Interviewer: The target is a DUF1364 domain-containing protein from Pseudomonadota, possibly just one domain of it: MTDLRKLARGQPCQLRLPGICNHDNETTVLAHVKAGWCGSSKPPDICGIWMCSNCHDVFDGRRYSEYSRTELDAEALRALTQQLVWYVRHGVVRW

The starting binder is a nanobody, numbered sequentially along its chain: QVQLVESGGGLVQPGRSLRLSCAASGYSIAYYYLAWYRQAPGKQRELVASISITGRTGYADSVKGRFTISRDNGKNTVYLQMNSLKPEDTAVYYCNVDESEYWGQGTQVTVSS

Structure prediction before any mutation:
């Protein structure tokens, strides 16, 4: 069984927000995407994206940016799709 | 399979401008993060400019105010407008899609008096 949070260590940021991303793989974590999630707790780990610390703070609203929520959600859709394809290509998720 | 071809490089004098193009084929670029990188001899490849799917841009500090990244989804092409070129901008320039492992030959930019 693959621990998706551990797998995120050292990986490149998938969100890569221009002007925000620090491109520092050592800061990368599995950041959970809450759009479409109606639970009070975190979504399952499969609903996560590798994000550097800067992108994560902006995406979660802990740091101000000029990106609107709509823009952040669009970039997250792109990044989540790419994250899922990565998992399939590397045998993390069978398809 | 995406194919990316860089062009527009050349030899120019300091202070002049060049416009680099990256023509994509195989897939639409509309849903991809796009970036320009450069690599000078003996140095690591460095990110120069990036553009998100929503059109937000980012630049290395060394090129801010001089370089502009843009995309034309209708022509399936990414551009890098390079103004006020300096000798330290001399490098091979590459475009890249979503940090893919695919890298072409790039296009040489040489800024020399």
């Amino acid at each position: 069984m693959t621990d998706l949070r551990k797998l995120a260590r050292g990986q490149p940021c998938q969100l890569r927000l221009p002007g925000i991303c620090n491109h520092d793989n050592e800061t990368t974590v599995l950041a959970h995407v809450k759009a479409g999630w109606c639970g009070s707790s975190k979504p399952p780990d499969i609903c996560g994206i590798w994000m550097c610390s800067n992108c994560h703070d902006v995406f979660d609203g802990r740091r101000y940016s000029e990106y609107s929520r709509t823009e952040l959600d669009a970039e997250a859709l792109r990044a989540l799709t790419q994250q899922l394809v990565w998992y399939v290509r590397h045998g993390v998720v069978r398809w | 399979q995406v194919q990316l071809v860089e062009s527009g490089g050349g030899l120019v004098q300091p202070g002049r401008s060049l416009r680099l193009s990256c023509a994509a084929s195989g897939y639409s670029i509309a849903y991809y993060y796009l970036a320009w990188y450069r690599q000078a001899p003996g140095k690591q490849r460095e990110l120069v400019a990036s553009i998100s799917i929503t059109g937000r841009t980012g630049y290395a500090d060394s090129v801010k105010g001089r370089f502009t990244i843009s995309r034309d989804n209708g022509k399936n092409t990414v551009y890098l407008q390079m103004n006020s070129l300096k000798p330290e901008d001399t490098a091979v320039y590459y475009c890249n899609v979503d940090e893919s492992e695919y890298w072409g030959q790039g296009t040489q930019v040489t800024v020399s008096s």

Where do they meet?

Designer: Every structure and outcome here is a model's prediction, and none is measured. The site spans helical target residues from E71 to H90 and loops bearing R16, P18, H23, E66 and Y67. The binder's CDR1 lays Y33 against R16, P18 and R78. In CDR2, S52, T54 and the I53 backbone hydrogen-bond to target E75, while R56 pairs with E66 and E71. In CDR3, D98 forms salt bridges with target R16 and R78.

Interviewer: Does Y33W+S50G+S52A do anything to binding?

Designer: Yes, it is predicted to weaken it greatly. W33 keeps the tyrosine's partners and adds a hydrogen bond to the target's R16 backbone. Position 50 still only grazes target P18, and A52 lacks the hydroxyl that bonded to E75. These contacts don't explain so large a drop.

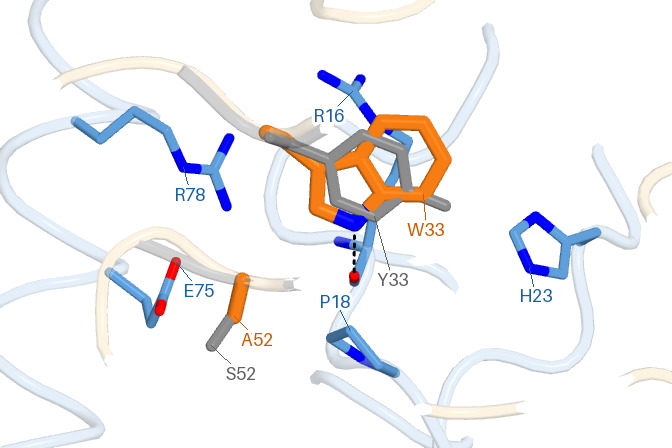
Y33W and S52A near R16, P18 and E75, with old side chains gray, new ones orange and target residues blue. Here and below, any dashes link polar atoms that lie close in one sampled model; the discussion ignores those that don't recur across predictions.

Interviewer: Is the R56H+E99L+S100W mutant going to bind worse?

Designer: No, it is predicted to bind better, and it becomes the parent sequence. H56 gives up arginine's salt bridges but lies against target E66, Y67 and E71, hydrogen-bonding to E71. L99 adds a nonpolar contact with target P12, while W100 finds no lasting partner. No single substitution can take the credit.

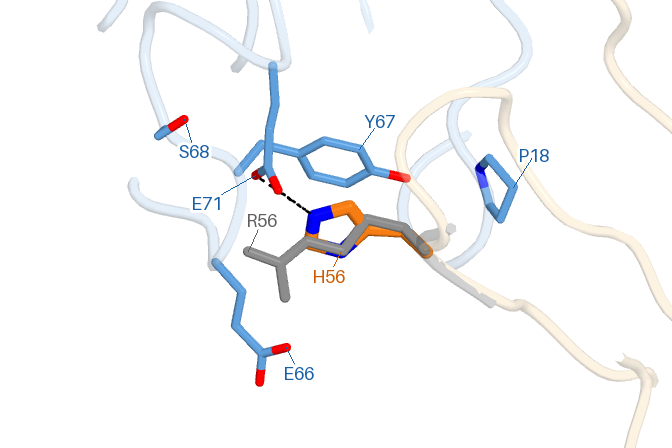
R56H beside target E66, Y67 and E71.

Interviewer: What is the expected outcome of Y31F?

Designer: Binding is likely comparable, so the parent sequence stays. Either ring at this CDR1 position only brushes target R78, which suggests the hydroxyl contributes little.

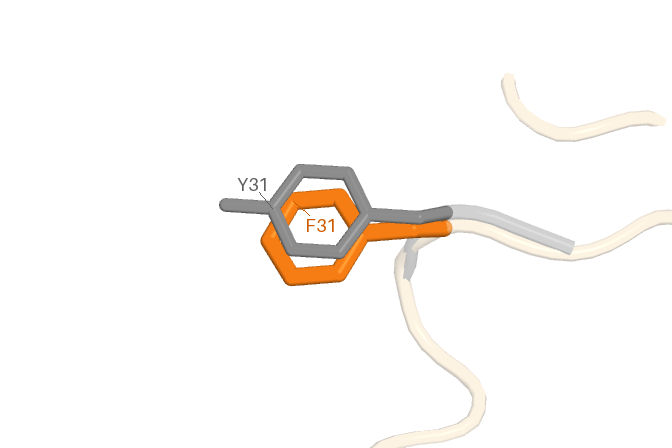
Y31F, with no target residue close enough to be drawn.

Interviewer: Does Y31F+S50N+I53K change binding?

Designer: Yes, the prediction is weaker binding. I53 nestles against target A74, E75 and R78, whereas K53 only skims the first two, and binder S52 and T54 lose their bonds to E75. N50's closer contact with target P18 doesn't compensate. Lysine may suit this spot poorly, being flexible and charged like R78.

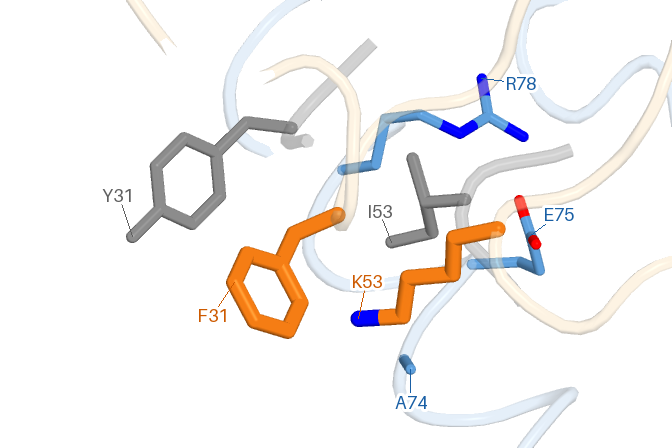
I53K and Y31F, with target A74, E75 and R78.

Interviewer: Will H56F+T57Y+D98K bind worse?

Designer: Yes, far worse in the prediction, with no reliable placement on the target. D98K puts a positive charge where aspartate paired with target R16 and R78, so repulsion is plausible. But F56 also cannot hydrogen-bond to target E71, and Y57 adds bulk near P18 and G19.

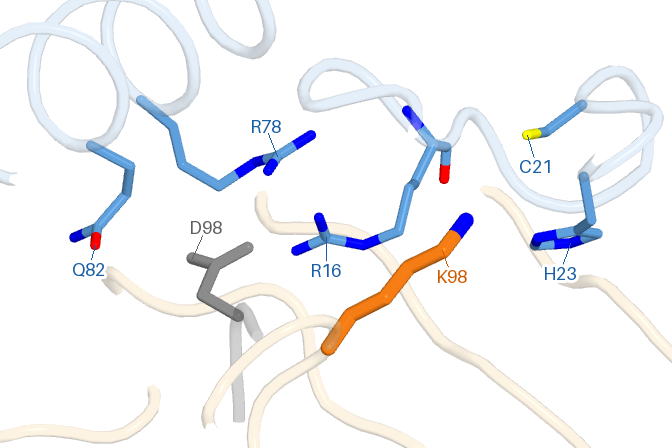
D98K laid onto the earlier design's pose, near target R16, R78 and Q82.

Interviewer: What do you expect from Y33D+S52A+I53W+L99Y?

Designer: Binding is likely impaired. D33 abandons the ring's contacts and brings a negative charge close to target E75. W53 retains only target A74, Y99 leaves P12 and R16, and binder positions 52 to 54 all stop bonding to E75. Any of these could contribute.

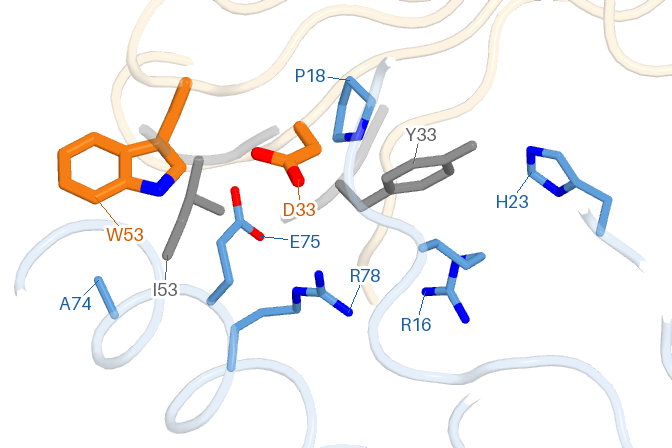
Y33D and I53W among target R16, P18, A74, E75 and R78.

Interviewer: Does T54N alone make a difference?

Designer: Yes, it weakens predicted binding. T54 holds target E75 through both side chain and backbone, while N54 merely rests against E71. In this parent sequence, losing those bonds seems costly.

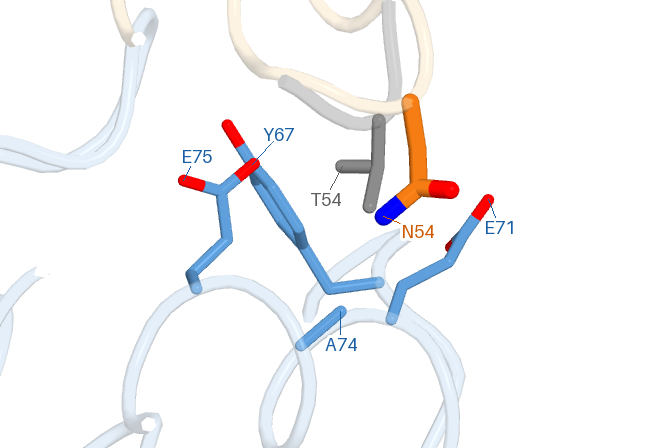
T54N beside target E71, A74 and E75.

Interviewer: Is S52G going to bind worse?

Designer: No, better by prediction, and it is the new parent sequence. Serine touches target P18 and hydrogen-bonds to E75, while glycine hardly reaches either. The contacts don't explain the gain; perhaps glycine gives CDR2 room or flexibility to settle.

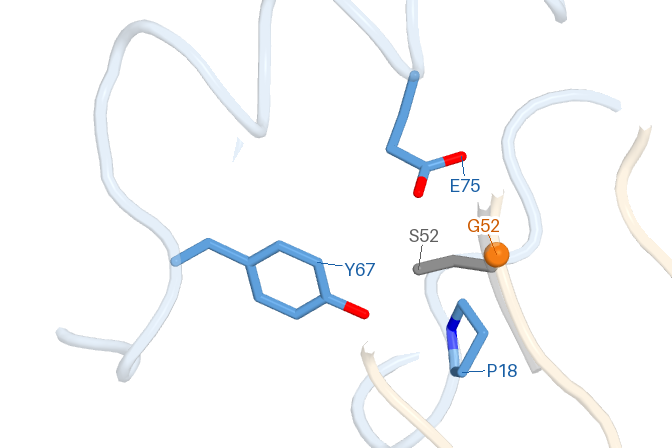
S52G near target P18, Y67 and E75.

Interviewer: What is the outlook for G52S+H56R+L99D+W100T?

Designer: Binding is likely impaired. S52 regains its bond to target E75 and R56 forms a salt bridge with E71, but D99 lets go of P12 and R16, and T100 loses tryptophan's faint touch on R89. Restoring polar bonds is apparently not enough.

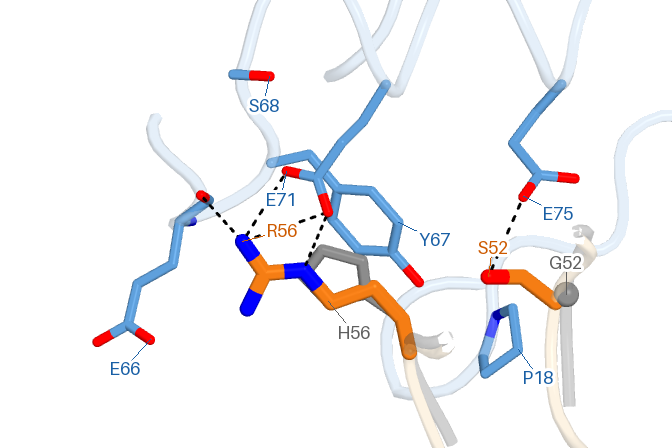
H56R and G52S with target P18, E66, E71 and E75.

Interviewer: Does Y33D+I51L+H56F affect binding?

Designer: Yes, it is predicted to weaken it severely. The binder shifts, none of the new residues holds the target, and binder D98 loses its salt bridge to R78. Removing the Y33 ring and H56's bond to target E71 together may leave too few anchors.

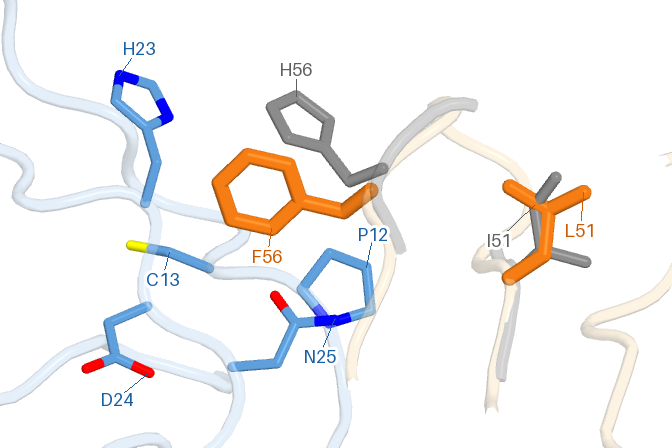
H56F and I51L, with the old binder laid onto the new pose, near target P12, H23 and D24.

Interviewer: Will Y32K+H56R+L99D bind worse?

Designer: No, about equally in the model, so the parent sequence stands. K32 only skims target R78 and Q82. R56 pairs with target E66 and E71, and D99 trades P12 and R16 for a salt bridge with R89. Gains and losses may cancel.

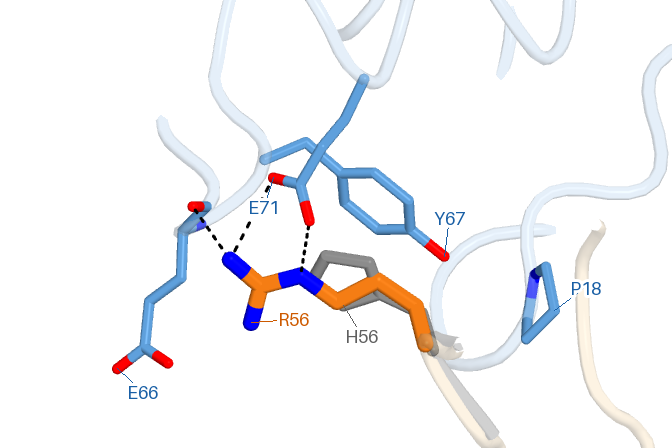
H56R beside target E66, Y67 and E71.

Interviewer: What is expected of G52S+T54F+W100T?

Designer: Binding is likely much impaired. F54 leans on target E71 and A74 but loses threonine's bonds to E75, and S52 fails to regain its own. Binder I53 slips off R78, and T100 has no partner. The bulky ring may displace CDR2.

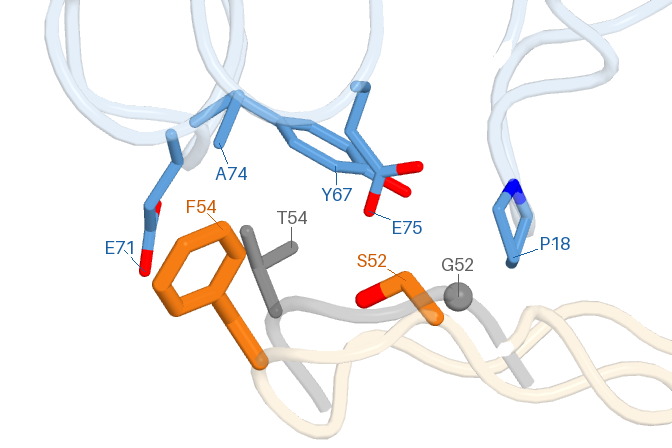
T54F and G52S near target P18, E71, A74 and E75.

Interviewer: Does G52S+T54F+H56R alter binding?

Designer: Yes, predicted binding falls sharply. Target E75 again goes without bonds from binder positions 52 and 54, and R56's salt bridges to E66 and E71 bring no rescue. W100 is retained here, so suspicion falls on the shared G52S+T54F pair.

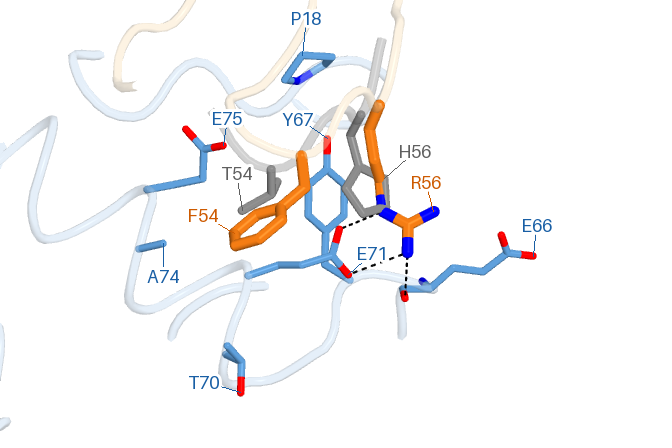
H56R and T54F with target E66, Y67, E71 and A74.

Interviewer: Is Y31F+T54N+D98E+E101L going to bind worse?

Designer: No, it is predicted to bind better and becomes the parent sequence. D98 has been pairing with target R78 alone; the longer E98 reaches both R78 and R16 and also bonds to the R16 backbone. L101 grazes target Q82 and R89, and binder W100 now settles against V85, W86 and R89. N54 gives up E75 but bonds to the target's E71 backbone, while F31 stays peripheral. Since Y31F alone is neutral and T54N alone unfavorable in an earlier parent sequence, the gain probably comes from CDR3.

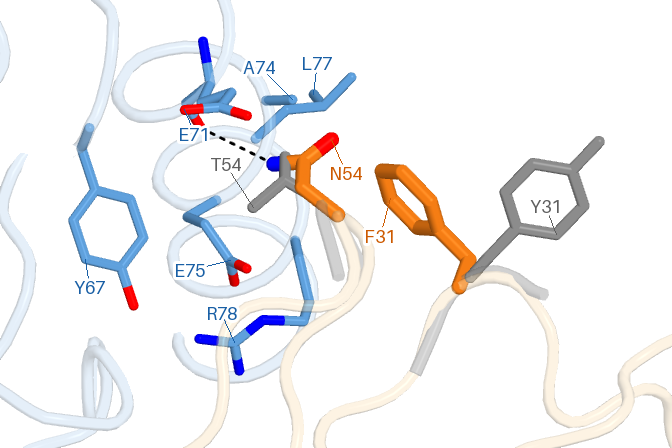
T54N and Y31F, with target E71, A74, E75 and R78.

Interviewer: How should G52S+H56R+E98D+W100Q fare?

Designer: Binding is likely impaired. The shorter D98 loses both salt bridges. W100 bonds to target Q82 and covers V85, W86, R89 and H90, whereas Q100 touches only W86. S52 meets target P18 and R56 pairs with E71, but binder N54 loses its backbone partner. This fits a need for reach and bulk in CDR3.

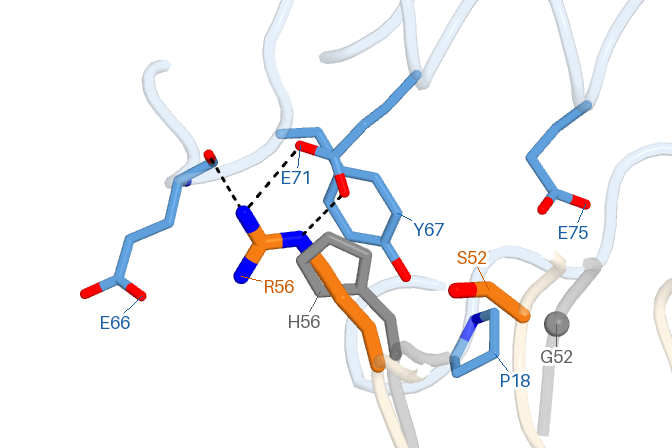
H56R and G52S near target P18, E66, Y67 and E71.

Interviewer: Does Y33D by itself do anything?

Designer: Yes, it weakens predicted binding drastically, leaving no dependable arrangement of the complex. Tyrosine offers a broad face to target P18, R16 and R78. Aspartate might seem suited to two arginines, but it probably fails to fill that space and may be repelled by target E75.

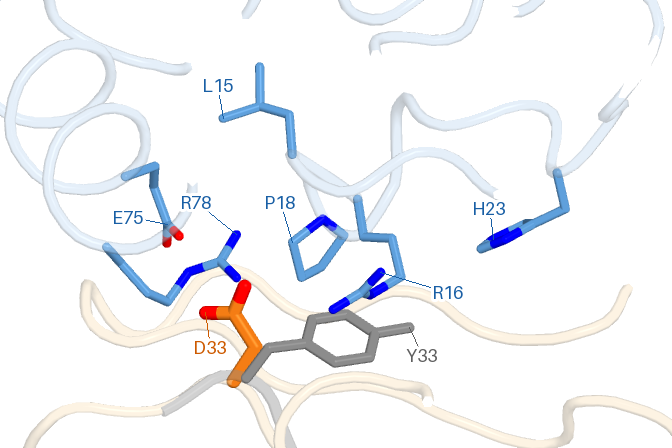
Y33D laid onto the earlier design's pose, among target R16, P18, E75 and R78.

Interviewer: Will F31W+G52I+W100M bind worse?

Designer: Yes, much worse, the model suggests. W31 remains marginal, and M100 touches target P12, W50 and W86 but leaves Q82, V85, R89 and H90. I52 presses against target P18, Y67 and E75, while binder Y33 loses P18 and I53 loses A74. Isoleucine may be wedging its neighbors away.

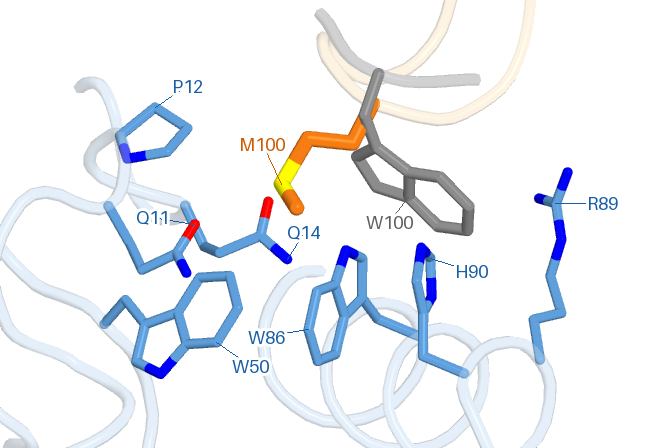
W100M near target P12, W50, W86 and R89.

Interviewer: What is the forecast for F31L+I51F+G58R+L101K?

Designer: Binding is likely greatly impaired, and the model cannot settle on a complex. All four original residues touch the target only lightly, so lost contacts explain little. F51 and R58 might crowd the target's P18 loop, and K101 could repel R89.

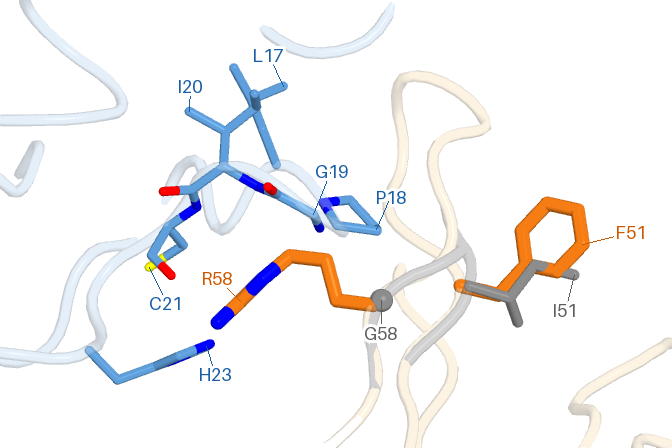
G58R and I51F laid onto the earlier design's pose, near target P18, G19 and H23.

Interviewer: Which design is best overall?

Designer: The one carrying Y31F+S52G+T54N+R56H+D98E+E99L+S100W+E101L. It has a confidently modelled interface and is predicted to bind far better than the start: QVQLVESGGGLVQPGRSLRLSCAASGYSIAFYYLAWYRQAPGKQRELVASIGINGHTGYADSVKGRFTISRDNGKNTVYLQMNSLKPEDTAVYYCNVELWLYWGQGTQVTVSS

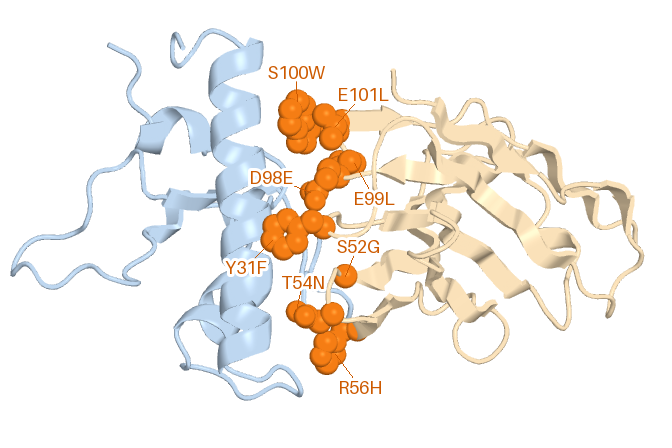
The final complex, target pale blue and binder pale orange, with side chains that differ from the start as orange spheres.

Interviewer: So what does this target want from a binder?

Designer: The predictions favor tyrosine at binder position 33, against target R16, P18 and R78, and glycine over serine at 52. They favor isoleucine at 53 against target A74, E75 and R78, a small hydrogen-bonding residue at 54, and histidine at 56 beside E66, Y67 and E71, though arginine can be tolerated there. In CDR3, the favored combination is glutamate at 98 spanning the target's R16 and R78, leucine at 99 against P12, and tryptophan at 100 across V85, W86, R89 and H90.

The clearest thing to avoid is aspartate at binder position 33. Bulk at 52 or 54, and lysine at 53 or 98, also look unfavorable, though that evidence comes only from combined substitutions.